Mutations in a minibinder against a Thermoprotei AbiEii/AbiGii toxin family protein

The target is a nucleotidyl transferase of the AbiEii/AbiGii toxin family, from Thermoprotei.

Target sequence: MSIRIYLRRREQREIAELQDIVVSVLYRVLKPPPVLHGGTVIWRVYKSPRFSEDLDLYHENPTLYRSQLEREMESFELTLRKLRETANAVFMVVGDRREVRVEFTKRDMSSVSVEAEFELVDGGFIVVRTLPPELLLREKVQAYIERRKARDLYDVYYLLSHLDPRSVREELQRLLACLDEPPRDWGELRVLILKGLPPSFETVRERILGALR

Starting binder: SYIDRLKIILLFLLNPKNKNTYIEGKGRDGITLEDREAYAERVIREIESKGEITEEEADKLIKEVKEELRKM

Computed backbone of the complex, before any changes:
Amino acid sequence: MSIRIYLRRREQREIAELQDIVVSVLYRVLKPPPVLHGGTVIWRVYKSPRFSEDLDLYHENPTLYRSQLEREMESFELTLRKLRETANAVFMVVGDRREVRVEFTKRDMSSVSVEAEFELVDGGFIVVRTLPPELLLREKVQAYIERRKARDLYDVYYLLSHLDPRSVREELQRLLACLDEPPRDWGELRVLILKGLPPSFETVRERILGALR
Amino acid sequence: SYIDRLKIILLFLLNPKNKNTYIEGKGRDGITLEDREAYAERVIREIESKGEITEEEADKLIKEVKEELRKM
Repeated sequence: MSIRIYLRRREQREIAELQDIVVSVLYRVLKPPPVLHGGTVIWRVYKSPRFSEDLDLYHENPTLYRSQLEREMESFELTLRKLRETANAVFMVVGDRREVRVEFTKRDMSSVSVEAEFELVDGGFIVVRTLPPELLLREKVQAYIERRKARDLYDVYYLLSHLDPRSVREELQRLLACLDEPPRDWGELRVLILKGLPPSFETVRERILGALR
Repeated sequence: SYIDRLKIILLFLLNPKNKNTYIEGKGRDGITLEDREAYAERVIREIESKGEITEEEADKLIKEVKEELRKM
């Protein structure tokens, strides 16, 4: 069964279709290959049921390729807009009526990256570079500590089934102070879960506490 | 339009020059014109079954995509 069958909202389908194009272009144009991370790779590579709309990548100098990216996107009738660069990041928006946000962190993560299969909306895959589950979990733990979003805690919960929990004990211990109560947006997680039912906060909490025993 | 974009996406992904895209259980050396045509038809019929395009639109799009794939 393809990802399309679970994308019940038109917005989600359109965003996912755009992600296929944007990821393909990024891997054709950028040298060295970028490293995907964040929620969308947990969805499309590690098969989480949680919809994620942004593309998060590591690459030291994506602005070097701006003109080529613009030309490639235009061949798909897409416009690269709102490019902004800071000392540590590059932000892009790509689209027409529907938009995908792309964030680059200006860091070389090649040495810790792995080759992976980014599942296409309609079946098949694009070969990408991403982080192993332990590193993705570490990033999501930090994100949850900082922002207290339900989707980040859900991603920690999901990734625990893809690794040996002993390898991330230190990361999970950092969460303990944050598990006394659910994030304010726990109820909103439901709209992001494409397949099945979202877990209760208590189920997630007990899984994390169990992994620490 | 959505249909025009879908056509462009399929022709891009199924272009034999696109080396980093793989379809359903095929390695780089095993993807034939027939495999590409079958992939396109399956995708378009799935989209039709969800009500995103009509049967008439799907029939036309399948024909157009197959014609373009044969030129590649």

The structures here are computed, and every verdict on binding is a prediction drawn from scoring a modeled interface, with nothing measured.

Round 1 tries T21→F in a binder loop, where the threonine only grazes the target's L120, F125 and I126. The mutation is predicted to impair binding, and the starting design remains the reference, the best so far against which each variant is judged. The variant cannot be placed on the target with confidence, so there are no contacts to explain why a ring fares poorly beside these hydrophobic residues.

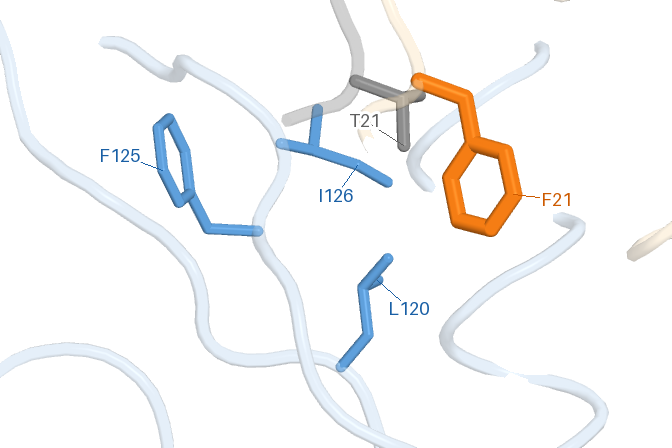
T21→F near the target's L120, F125 and I126, with the old side chain in gray, the new one in orange and target residues in blue. Each close-up shows one of several predicted models, with close polar atoms joined by dashes; the text follows the consensus of the predictions, so the two can differ.

Round 2 makes I47→R in the binder's second helix, where the isoleucine rests against the target's R4. The variant is far superior by the score and becomes the reference. The arginine still lies against R4, despite their like charges, and forms salt bridges with the target's E17 and D122. Reaching these carboxylates, which isoleucine cannot pair with, probably outweighs the repulsion. The first helix gains contacts too: the binder's S1 makes a backbone hydrogen bond to target E77, and its R5 and I9 settle against target I21 and F76, respectively.

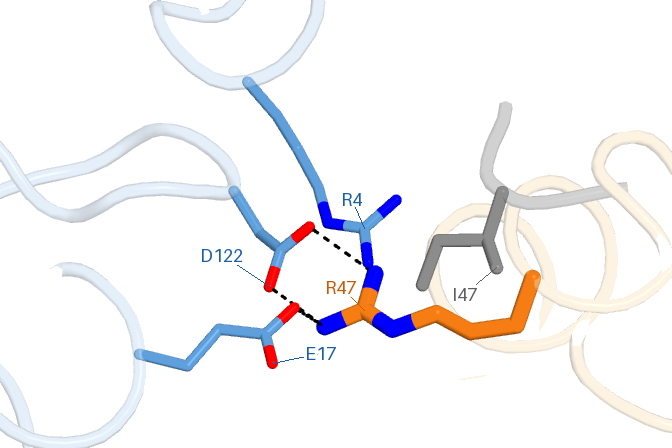
I47→R with the target's R4, E17 and D122.

Round 3 reverses that charge with R47→D, replacing the arginine that bridges to the target's E17 and D122 and lies beside its R4. Binding is predicted to be severely impaired, so R47 stays. No reliable pose emerges, but the likely trouble is that aspartate gives up the salt bridges and brings a negative charge toward acidic residues. Any attraction to the target's R4 seems insufficient to compensate.

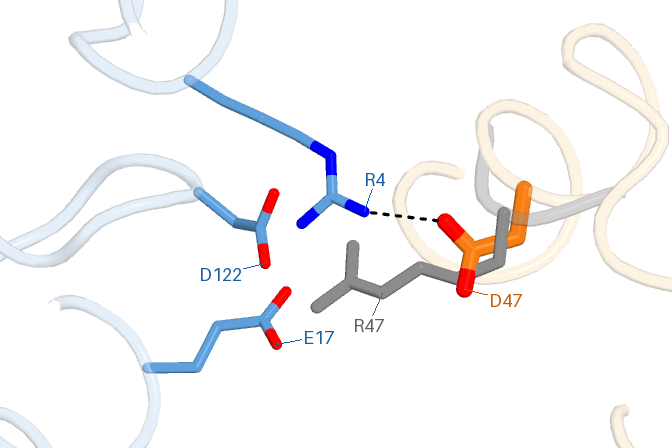
R47→D with the target's R4, E17 and D122.

Round 4 combines D4→N with T21→F. The binder's D4, in the first helix, sits near the similarly charged E77 of the target, while its T21 lightly brushes target L120 and F125. Together the mutations are predicted to improve binding, and both enter the reference. N4 now hydrogen-bonds to E77, F21 lies against L120, and the binder's K50 moves out of range of the target's positive R4 in this model. Trading a repulsion for a hydrogen bond and adding hydrophobic contact are both plausible gains. Neither mutation can take the credit, since D4→N is not tested alone and T21→F was inferior alone in a binder that lacked R47.

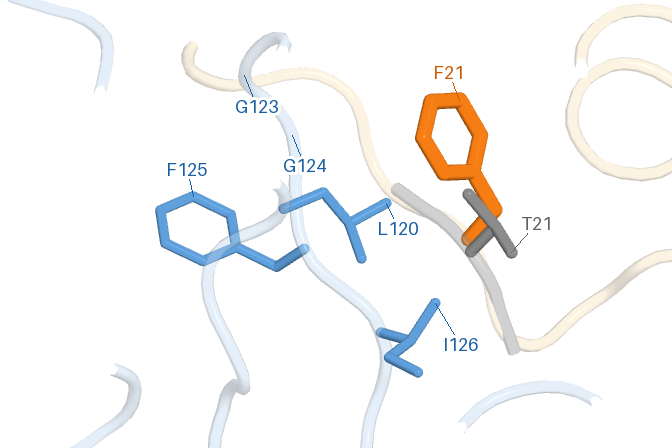
T21→F with the target's L120, G123, G124, F125 and I126.

Round 5 introduces V43→K in the second helix, where the valine sits against the target's D122. By the score this variant is far inferior, and valine is retained. The lysine keeps touching D122 and hydrogen-bonds to its backbone, but forms no salt bridge with it. Meanwhile the binder's Y39 stops resting on target G123, and its R42 loses a hydrogen bond to the D122 backbone. The longer side chain probably disturbs the close fit of this helix against the target.

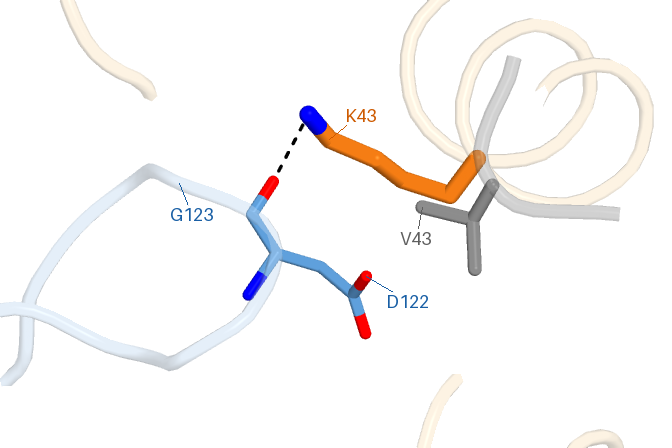
V43→K beside the target's D122 and G123.

Round 6 tests I9→F in the first helix, where the isoleucine contacts the target's I21 and F76. The change is predicted to improve binding and is carried forward. Phenylalanine keeps both partners and also reaches the target's D20, suggesting that the larger ring covers this helical surface more fully. A salt bridge from the binder's R28 to target E115 is absent from this model.

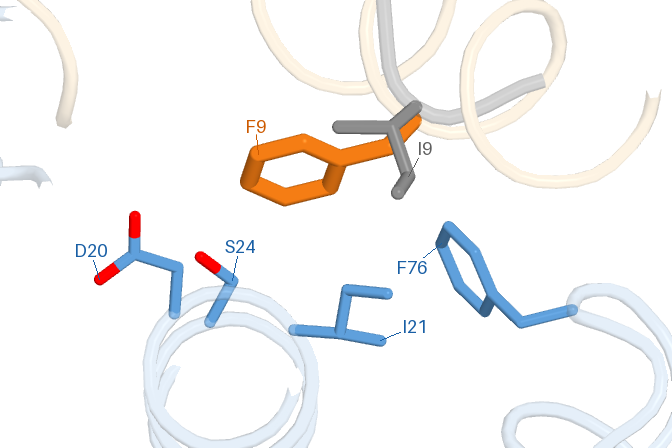
I9→F among the target's D20, I21, S24 and F76.

Round 7 makes R42→K in the second helix, where the arginine donates a hydrogen bond to the backbone of target D122. Predicted binding is essentially unchanged, and the reference keeps R42. The lysine finds no lasting partner on the target, so that hydrogen bond appears to be worth little by itself. Its loss is therefore unlikely to be the whole explanation for round 5.

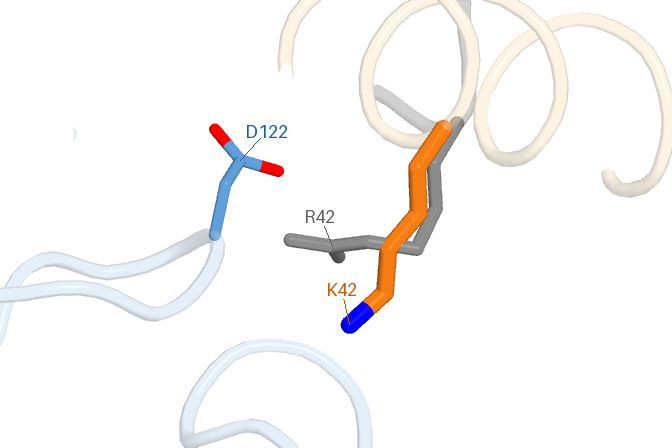
R42→K near the target's D122.

Round 8 exchanges isomers with L13→I, at a first-helix position that leans on the target's L120. The two designs are about level by the score, and leucine stays. Isoleucine, which branches closer to the backbone, only skims the target's S24 and L120. Snug contact here is apparently not critical, at least between these similar hydrophobic residues.

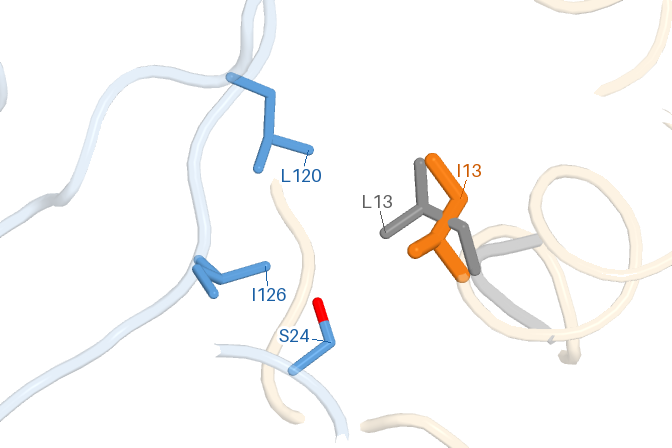
L13→I with the target's S24, L120 and I126.

Round 9 tries R28→K in a binder loop. In the reference as modeled for this comparison, the arginine does form its salt bridge with target E115. The mutation makes no appreciable difference to predicted binding and is not adopted. Lysine preserves the charge but holds no consistent contact with the target. A bridge that comes and goes between models may simply contribute little.

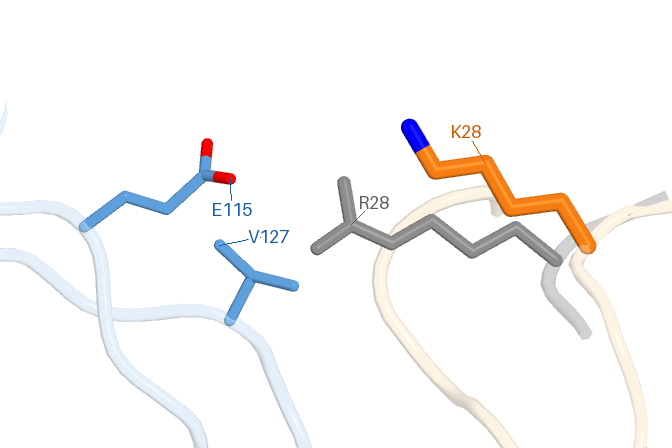
The binder's R28→K with the target's E115 and V127.

Round 10 puts I8→L into the first helix, where the isoleucine lies against the target's F76. The score hardly moves, leaving the reference as it is. Leucine meets the same ring, which suggests that either aliphatic shape supplies the hydrophobic surface this spot can use.

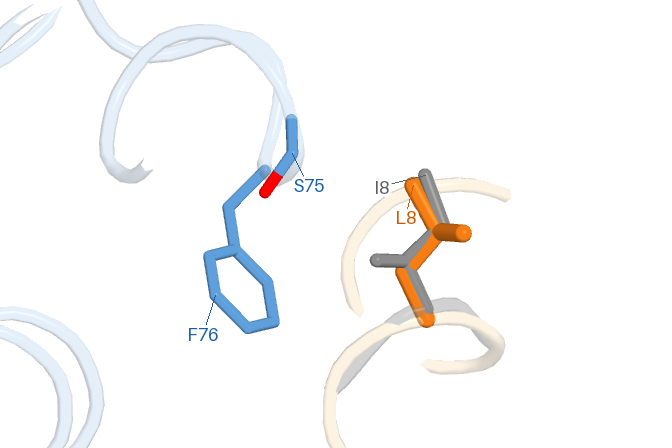
I8→L beside the target's S75 and F76.

Round 11 adds a hydroxyl with F12→Y, on a first-helix ring that contacts the target's S24, R28 and F76. The variant is neither superior nor inferior by any clear margin, and F12 remains. Tyrosine touches the same residues and gains no hydrogen bond to the target, so the shared aromatic ring probably does the work.

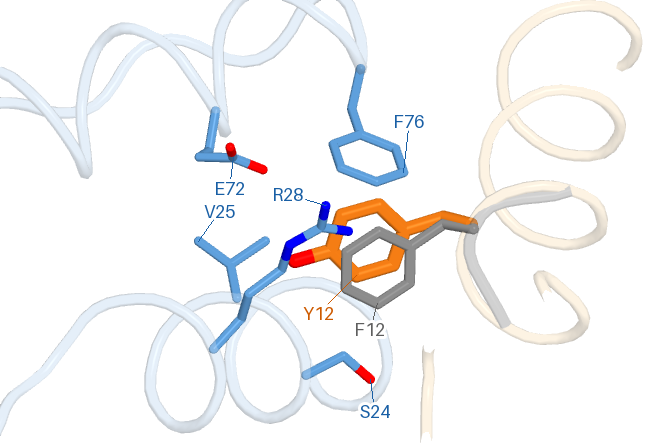
F12→Y among the target's S24, V25, R28, E72 and F76.

Round 12 changes the binder's amino terminus with S1→P, where the serine makes a backbone hydrogen bond to target E77. Binding is predicted to stay about the same, and serine is kept. Proline loses the bond and is left in only glancing contact with E77. Chain ends are often mobile, which may be why the bond counts for so little.

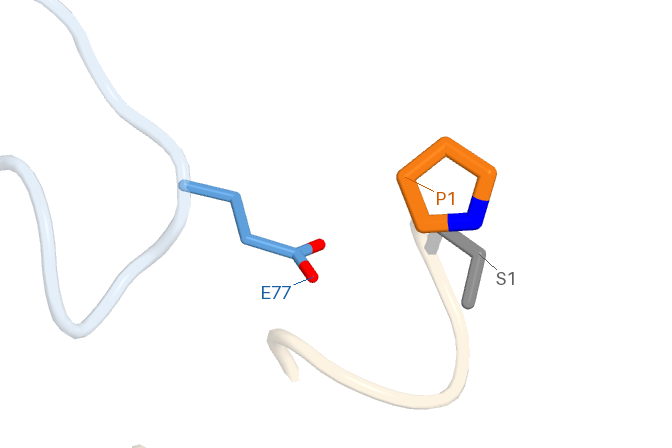
S1→P next to the target's E77.

Round 13 returns to the binder's loop with R28→V, exchanging the arginine that pairs with target E115 for a short, uncharged side chain. The result is a near tie by the score, and the reference stands. Valine makes no persistent contact with the target. Elsewhere the binder's Y39 comes to rest on target D122, and its K50 approaches the like charge of target R13. Even the positive charge at binder position 28 seems dispensable.

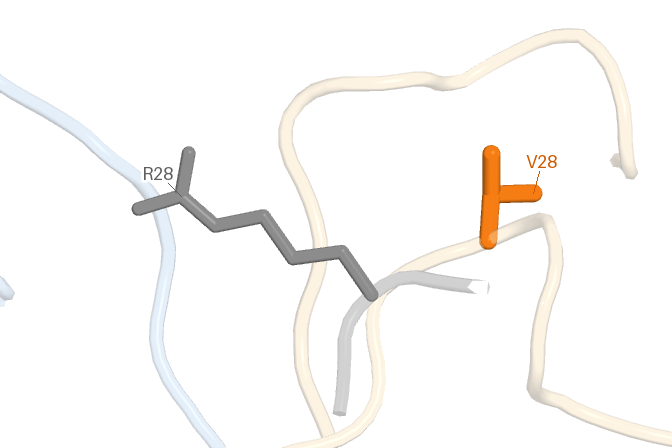
The binder's R28→V, with the old binder laid onto the new pose and no target residue close enough to be drawn.

Round 14 places an aromatic ring at the same site with R28→Y, again replacing the partner of target E115. Predicted binding holds steady, and the mutation is set aside. Tyrosine does not engage the target in any sustained way either. With basic, aliphatic and aromatic residues all faring alike, this position is probably peripheral to the interface.

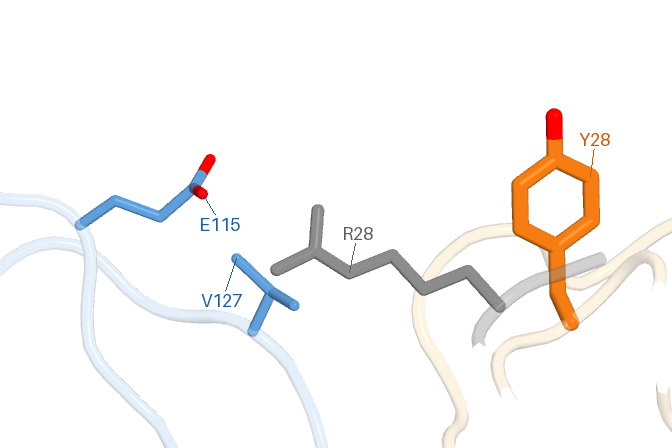
The binder's R28→Y with the target's E115 and V127.

Round 15 makes V43→H, replacing the second-helix valine that sits against the target's D122. This is predicted to impair binding, and V43 stays. Like lysine, histidine touches D122 and hydrogen-bonds to its backbone, while the binder's R42 loses its own bond there. The penalty is smaller than for lysine, but both results suggest that a larger, polar side chain fits this spot poorly, even when it makes a hydrogen bond.

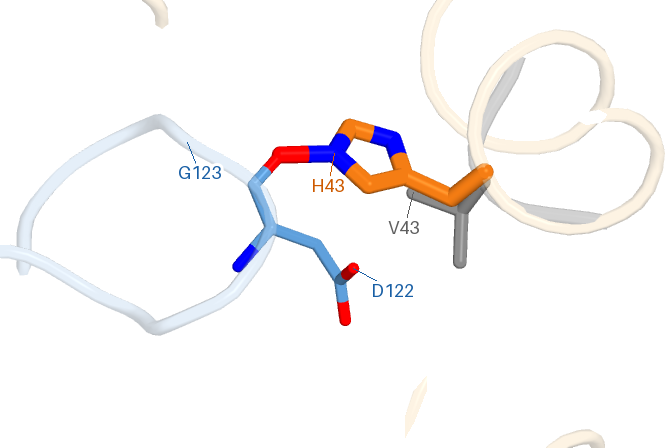
V43→H beside the target's D122 and G123.

The best design overall is the reference established in round 6. It carries D4→N, I9→F, T21→F and I47→R, is far superior to the start by the score, and has a confidently predicted interface.

Final binder: SYINRLKIFLLFLLNPKNKNFYIEGKGRDGITLEDREAYAERVIRERESKGEITEEEADKLIKEVKEELRKM

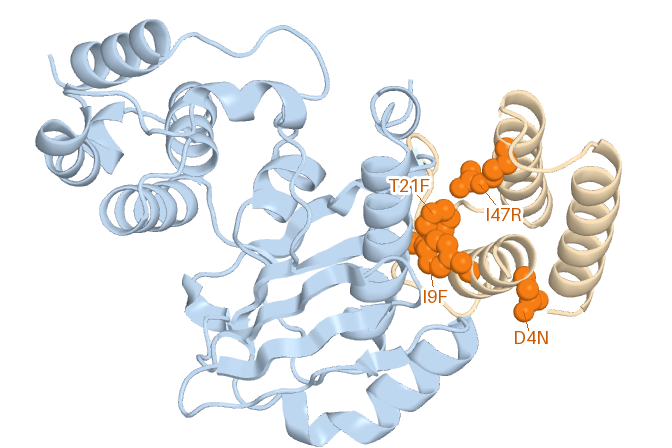
The whole final complex, with the target in pale blue, the binder in pale orange and the side chains that differ from the start as orange spheres.

Against this target, the predictions most clearly favor arginine at binder position 47, reaching the target's E17 and D122. On the first helix they favor a hydrophobic face over target I21 and F76, with phenylalanine at position 9, phenylalanine or tyrosine at 12, and isoleucine or leucine at 8. Either aliphatic residue also serves at 13, near target L120. Asparagine at 4, facing target E77, and phenylalanine at 21, against target L120, are supported only as a pair. The binder's N20 and Y22 make backbone hydrogen bonds to the target strand at V127 and F125, though no mutation tests their importance.

Binder positions 1, 28 and 42 tolerate the substitutions tried, despite losing polar contacts. The predictions argue against an acidic residue at 47 and against larger polar side chains at 43, where they favor a compact valine against the target's D122.